The target is the PPC domain of AT-hook motif nuclear-localized protein 15 from Arabidopsis thaliana.

Target sequence: PNSLQSHVLEIATGADVAESLNAFARRRGRGVSVLSGSGLVTNVTLRQPAASGGVVSLRGQFEILSMCGAFLPTSGSPAAAAGLTIYLAGAQGQVVGGGVAGPLIASGPVIVIAATFCNATYERLPIEEEQQQEQPLQLE

Starting minibinder: NSNRPKRLYEREFRVRLRSPRTGATIELLVTVIFESDSDDEEEIEARAQRLLDYGVRELNRMFQRAQQ

All structures and outcomes described here are predictions from a structural model, plausible but untested by experiment.

## Round 1: E10→Y

Binder E10, on the first strand, forms a salt bridge with target R28. With E10→Y in place, the target is predicted to be engaged less well than by the starting design. The tyrosine only grazes target R27, and a neutral ring is probably a poor substitute for a charge pair. E10 stays.

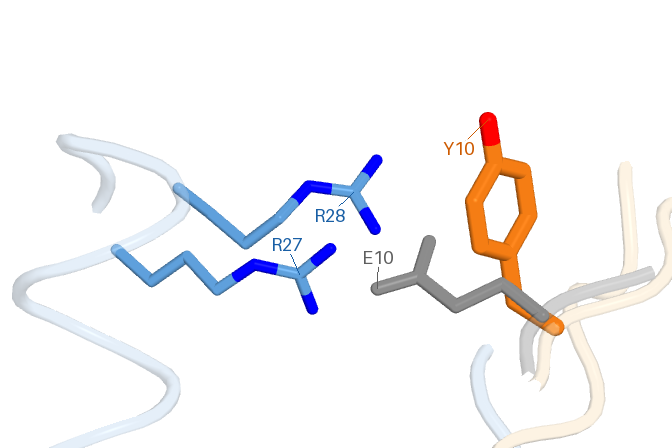
The swap E10→Y, with the old side chain in gray, the new one in orange and target R27 and R28 in blue. Each close-up shows one of several predicted models, with close polar atoms joined by dashes; the description keeps to bonds found in a majority of the models.

## Round 2: E10→Y/E27→H

The same swap is joined by one at binder E27, a second-strand residue that brushes target S3 and L4. The E10→Y/E27→H variant loses predicted affinity and is dropped. H27 makes backbone hydrogen bonds with target N2, S3 and L4, but these apparently cannot offset the missing salt bridge.

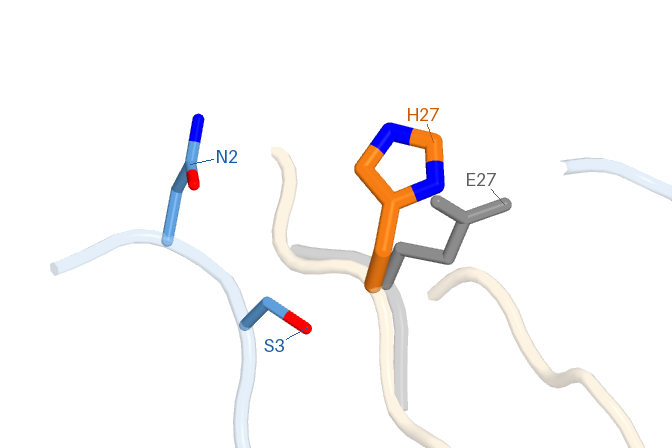
E27→H beside target N2 and S3, with the old binder laid onto the new pose.

## Round 3: T31→N/R47→N

Binder T31, on the second strand, pairs its backbone with target S6 and V8, while R47, on the helix, forms a salt bridge with target E10. T31→N/R47→N is expected to strengthen the complex slightly, and both swaps are carried forward.

N31 keeps the pairing and also rests against target H7, forming a hydrogen bond to it. N47 hardly reaches target E10, but binder R50 takes over the salt bridge. This round alone cannot divide the credit.

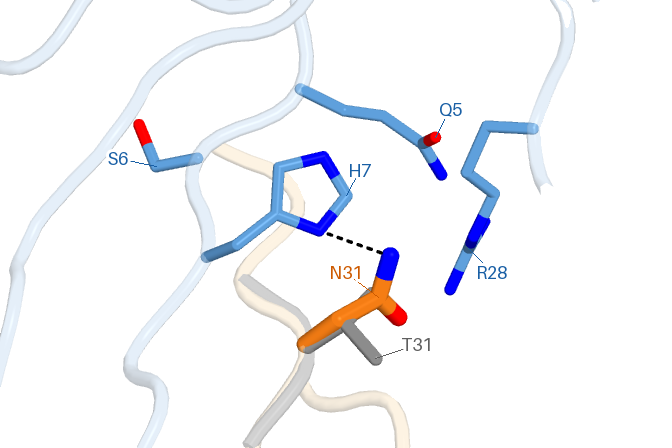
T31→N with target Q5, S6, H7 and R28.

## Round 4: N31→T

Binder N31, the partner of target H7, returns to threonine while N47 remains. Owing to N31→T, the modelled complex weakens. The backbone pairing survives, but the contact with H7 disappears. Because position 31 changes alone, the comparison suggests that reaching this histidine is useful in itself. N31 is retained.

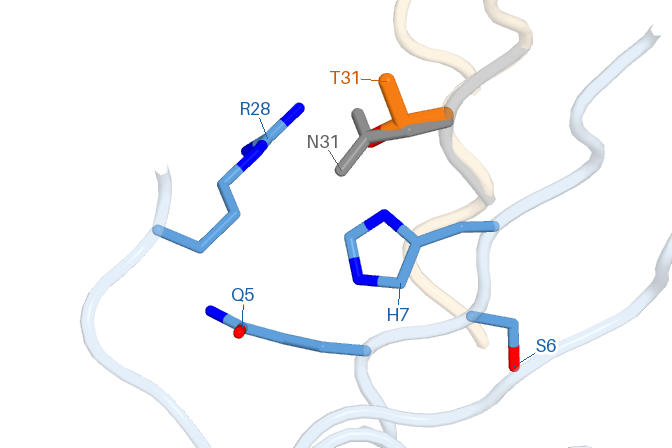
N31→T with target Q5, S6, H7 and R28.

## Round 5: Y54→F

On the binder's helix, Y54 hydrogen-bonds to target S38 and lies against I111. The binder is changed by Y54→F, which removes the hydroxyl. What follows for predicted binding is no net effect. Phenylalanine touches both S38 and I111, so the ring seems to matter more than the hydrogen bond. Y54 stays.

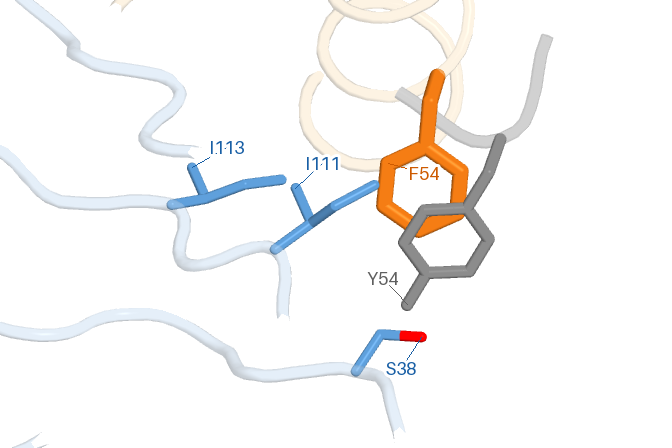
Y54→F among target S38, I111 and I113.

## Round 6: Q67→N

Binder Q67, at the end of the helix, has no lasting contact with the target. Compared with the best design so far, Q67→N produces equivalent computed binding and is not adopted. N67 is just as detached. Contacts appear elsewhere, between the binder's first strand and the target's C-terminal tail, but bring no evident benefit.

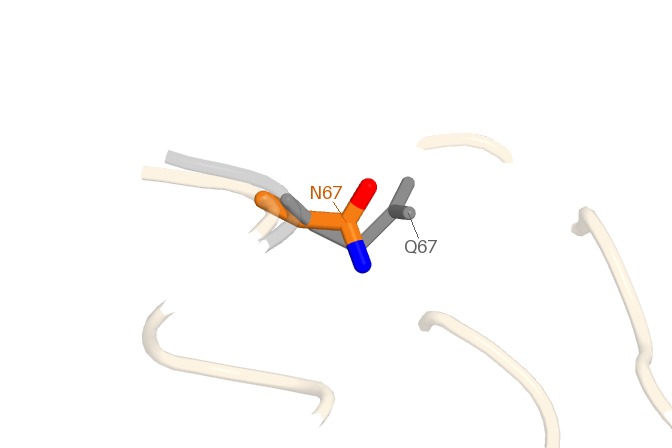
Q67→N, with the old binder laid onto the new pose and no target residue close enough to draw.

## Round 7: E12→L

Binder E12, on the first strand, hydrogen-bonds to target Q5. With E12→L in place, the target is predicted to be engaged far less well than by the best design so far, so E12 is kept.

The leucine side chain cannot form that bond and only skims Q5. On the helix, binder L59 and M62 also lose their hold on target I113 and L35, respectively. The size of the penalty may reflect this wider disturbance as well as the lost polar contact.

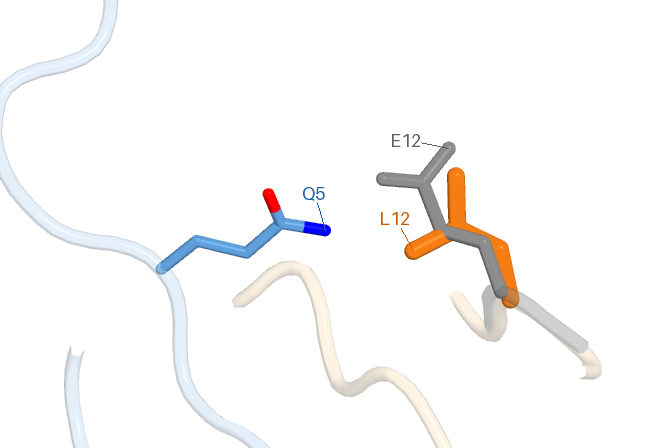
E12→L next to target Q5.

## Round 8: I33→Y

Binder I33 pairs its backbone with target V8 and E10 and sets its side chain against L9 and F24. The I33→Y variant keeps about the same predicted affinity and is not carried forward.

Tyrosine preserves those contacts and adds hydrogen bonds to target H7 and R28. However, binder N31 loses its contact with H7, so the histidine may simply have traded one partner for another.

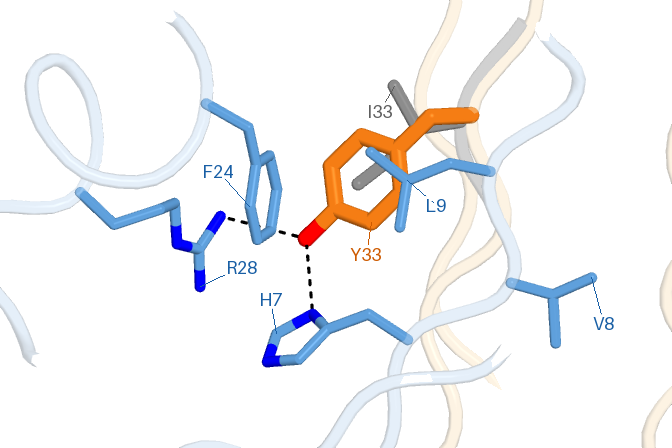
I33→Y with target H7, V8, L9, F24 and R28, the old binder laid onto the new pose.

## Round 9: L29→S

Binder L29, on the second strand, leans on target Q5 and pairs its backbone with S6. L29→S is expected to strengthen the complex slightly, and it enters the best design so far. S29 gives up the Q5 contact but pairs with target L4 as well as S6. A small polar side chain may let the strands settle together more easily, although the L4 bond does not persist reliably.

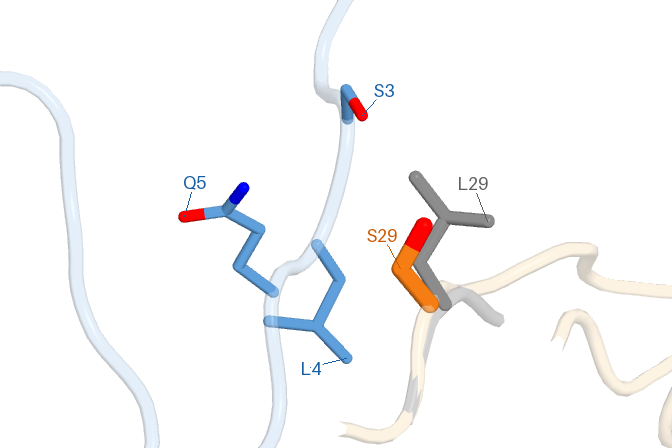
L29→S alongside target S3, L4 and Q5.

## Round 10: N31→S

Binder N31 pairs with target S6 and V8, and both touches and hydrogen-bonds to H7. Owing to N31→S, the modelled complex strengthens slightly, and the swap is kept. Serine holds the pairing and the H7 bond with less bulk, and neighboring binder V32 now meets target V8. The hydrogen bond thus appears to be the useful part of the asparagine's contact.

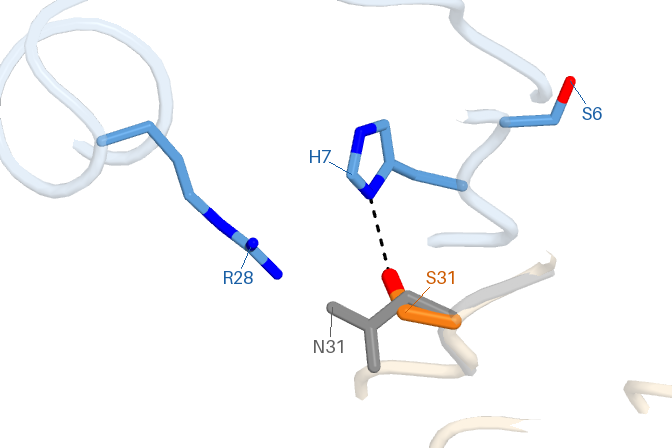
N31→S with target S6, H7 and R28.

## Round 11: S31→Q/M62→H

Binder S31 hydrogen-bonds to target H7, and M62, on the helix, rests on target L35. The binder is changed by S31→Q/M62→H. What follows for predicted binding is a large impairment, and the pair is discarded.

Q31 bonds to target H7 and R28, but H62 makes only glancing contact with L35 and S36, and binder R50 loses its salt bridge to target E10. Placing a polar ring by a leucine is one plausible cost, though neither swap can be blamed separately.

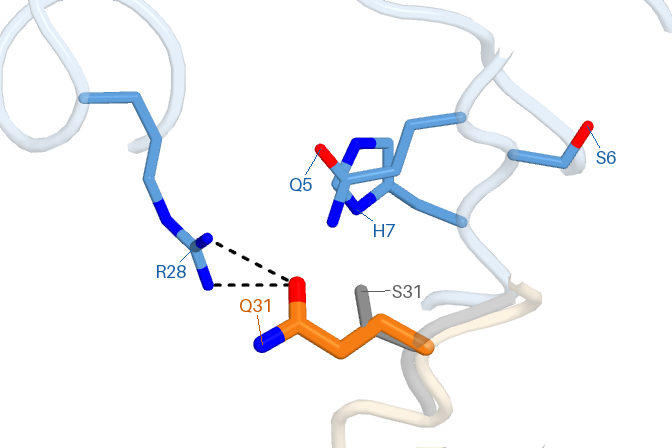
S31→Q with target Q5, S6, H7 and R28.

## Round 12: L59→Y

Binder L59 reaches from the helix to target S6 and I113. Compared with the best design so far, L59→Y produces looser computed binding, so leucine stays. Tyrosine keeps both contacts and adds hydrogen bonds to the backbone of target H7 and A114, yet binder V32 parts from target V8. The larger ring may crowd the paired strands enough to outweigh its new bonds.

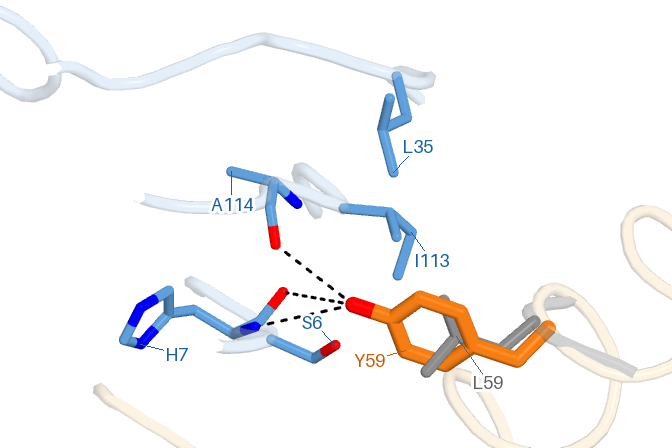
L59→Y among target S6, H7, L35, I113 and A114.

## Round 13: S19→A

Binder S19, on the first strand, makes no persistent contact with the target. With S19→A in place, the target is predicted to be engaged slightly better than by the best design so far, and the swap is adopted. Alanine also stays clear of the target. Binder V30 now touches target S6, but the contacts offer no direct explanation for the gain.

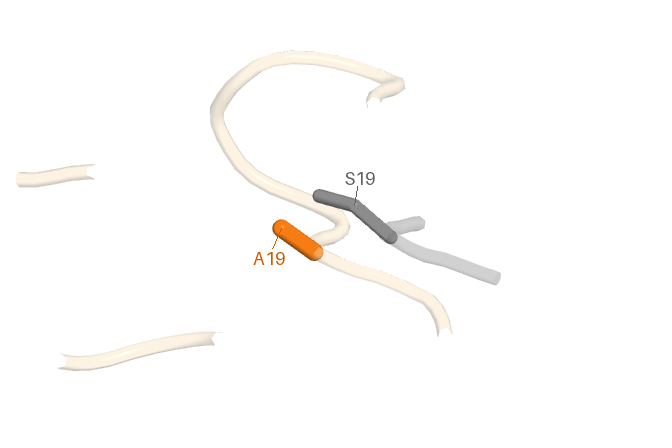
S19→A, with no target residue close enough to draw.

## Round 14: S29→L/I33→L

Binder S29 pairs with target S6, while I33 pairs with V8 and E10 and nestles against H7, L9 and F24. The S29→L/I33→L variant loses predicted affinity and is set aside.

Both leucines maintain backbone pairing, and L29 also bonds to target L4, so that bond is unlikely to explain serine's earlier advantage. L33 no longer touches H7, and binder V30 leaves target S6. Undoing round 9 and altering the shape at position 33 could each contribute.

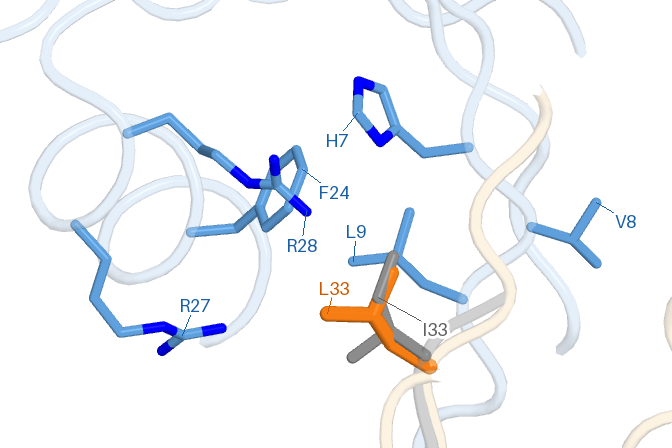
I33→L with target H7, V8, L9, F24, R27 and R28.

## Round 15: L8→E

Binder L8, on the first strand, lies just within reach of target R27. L8→E is expected to weaken the complex slightly, and leucine is retained. Glutamate does form a salt bridge with R27, so the contacts do not account for the loss. An added charge pair does not always repay the cost of shedding its water.

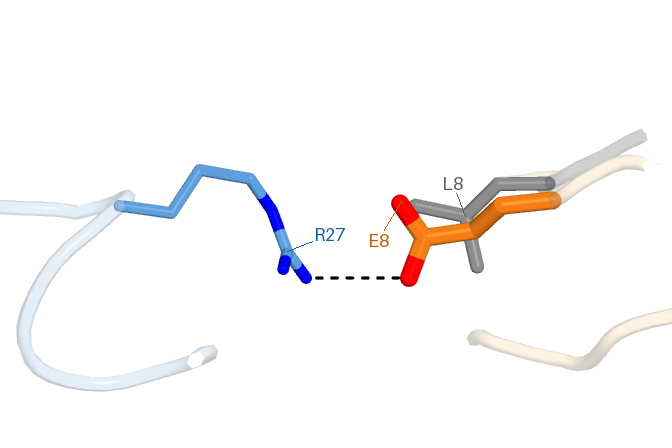
L8→E next to target R27.

## Round 16: E27→Q/Y54→F

Binder E27 now has no stable target contact, and Y54 lies across target I111 and I113. Compared with the best design so far, E27→Q/Y54→F produces equivalent computed binding, and neither swap is kept. Q27 remains unengaged, while F54 meets target S38 and I111. As in round 5, the hydroxyl appears dispensable.

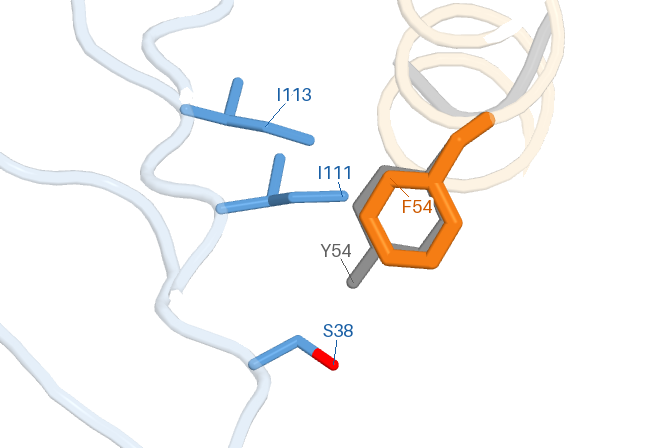
Y54→F with target S38, I111 and I113.

## Round 17: M62→I

Binder M62 rests against target L35. Owing to M62→I, the modelled complex weakens, and methionine stays. Isoleucine still reaches L35, but binder V30 loses touch with target S6, and new contacts with the target's tail do not compensate. Hydrophobicity alone seems insufficient here, and the flexible, unbranched methionine may fit better.

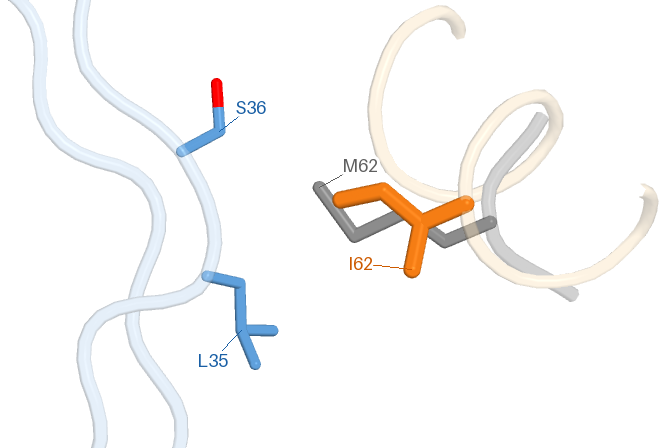
M62→I beside target L35 and S36.

## The final design and what the target favors

The best design overall comes from round 13. It carries S19→A/L29→S/T31→S/R47→N and, although each step is slight, is predicted to bind far better than the start, with a confidently modelled interface.

Final sequence: NSNRPKRLYEREFRVRLRAPRTGATIELSVSVIFESDSDDEEEIEANAQRLLDYGVRELNRMFQRAQQ

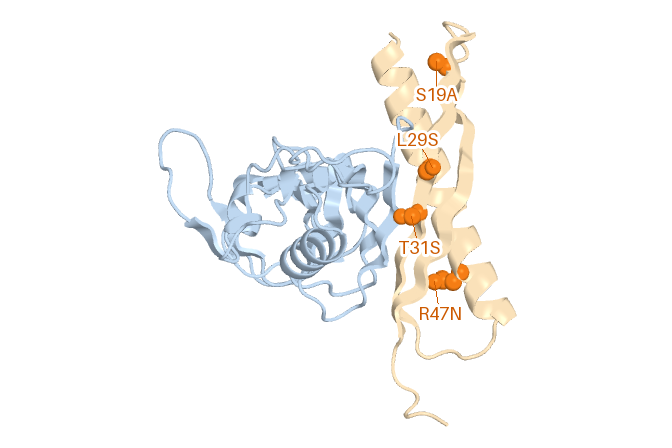
The whole final complex, with the target in pale blue, the binder in pale orange and side chains that differ from the start as orange spheres.

The predictions favor a binder strand whose positions 29, 31 and 33 pair through the backbone with target S6, V8 and E10. Serine is preferred to leucine at 29. Position 31 does best with a small side chain that hydrogen-bonds to target H7, and position 33 with isoleucine or tyrosine covering target H7, L9 and F24.

The binder's helix supplies a largely hydrophobic face, with L51, Y54, E58, L59 and M62 lying over target V8, L35, I111 and I113. Either tyrosine or phenylalanine serves at 54, while leucine is favored at 59 and methionine at 62. Around this core, the models favor binder E10 opposite target R28 and glutamate at binder position 12, and they place binder R50 opposite target E10.

The predictions argue against tyrosine at binder position 10 or 59, isoleucine at 62 and especially leucine at 12. Extra salt bridges, hydrogen bonds or contacts with the target's tail bring no dependable gain in predicted binding, particularly when existing contacts are lost along the way.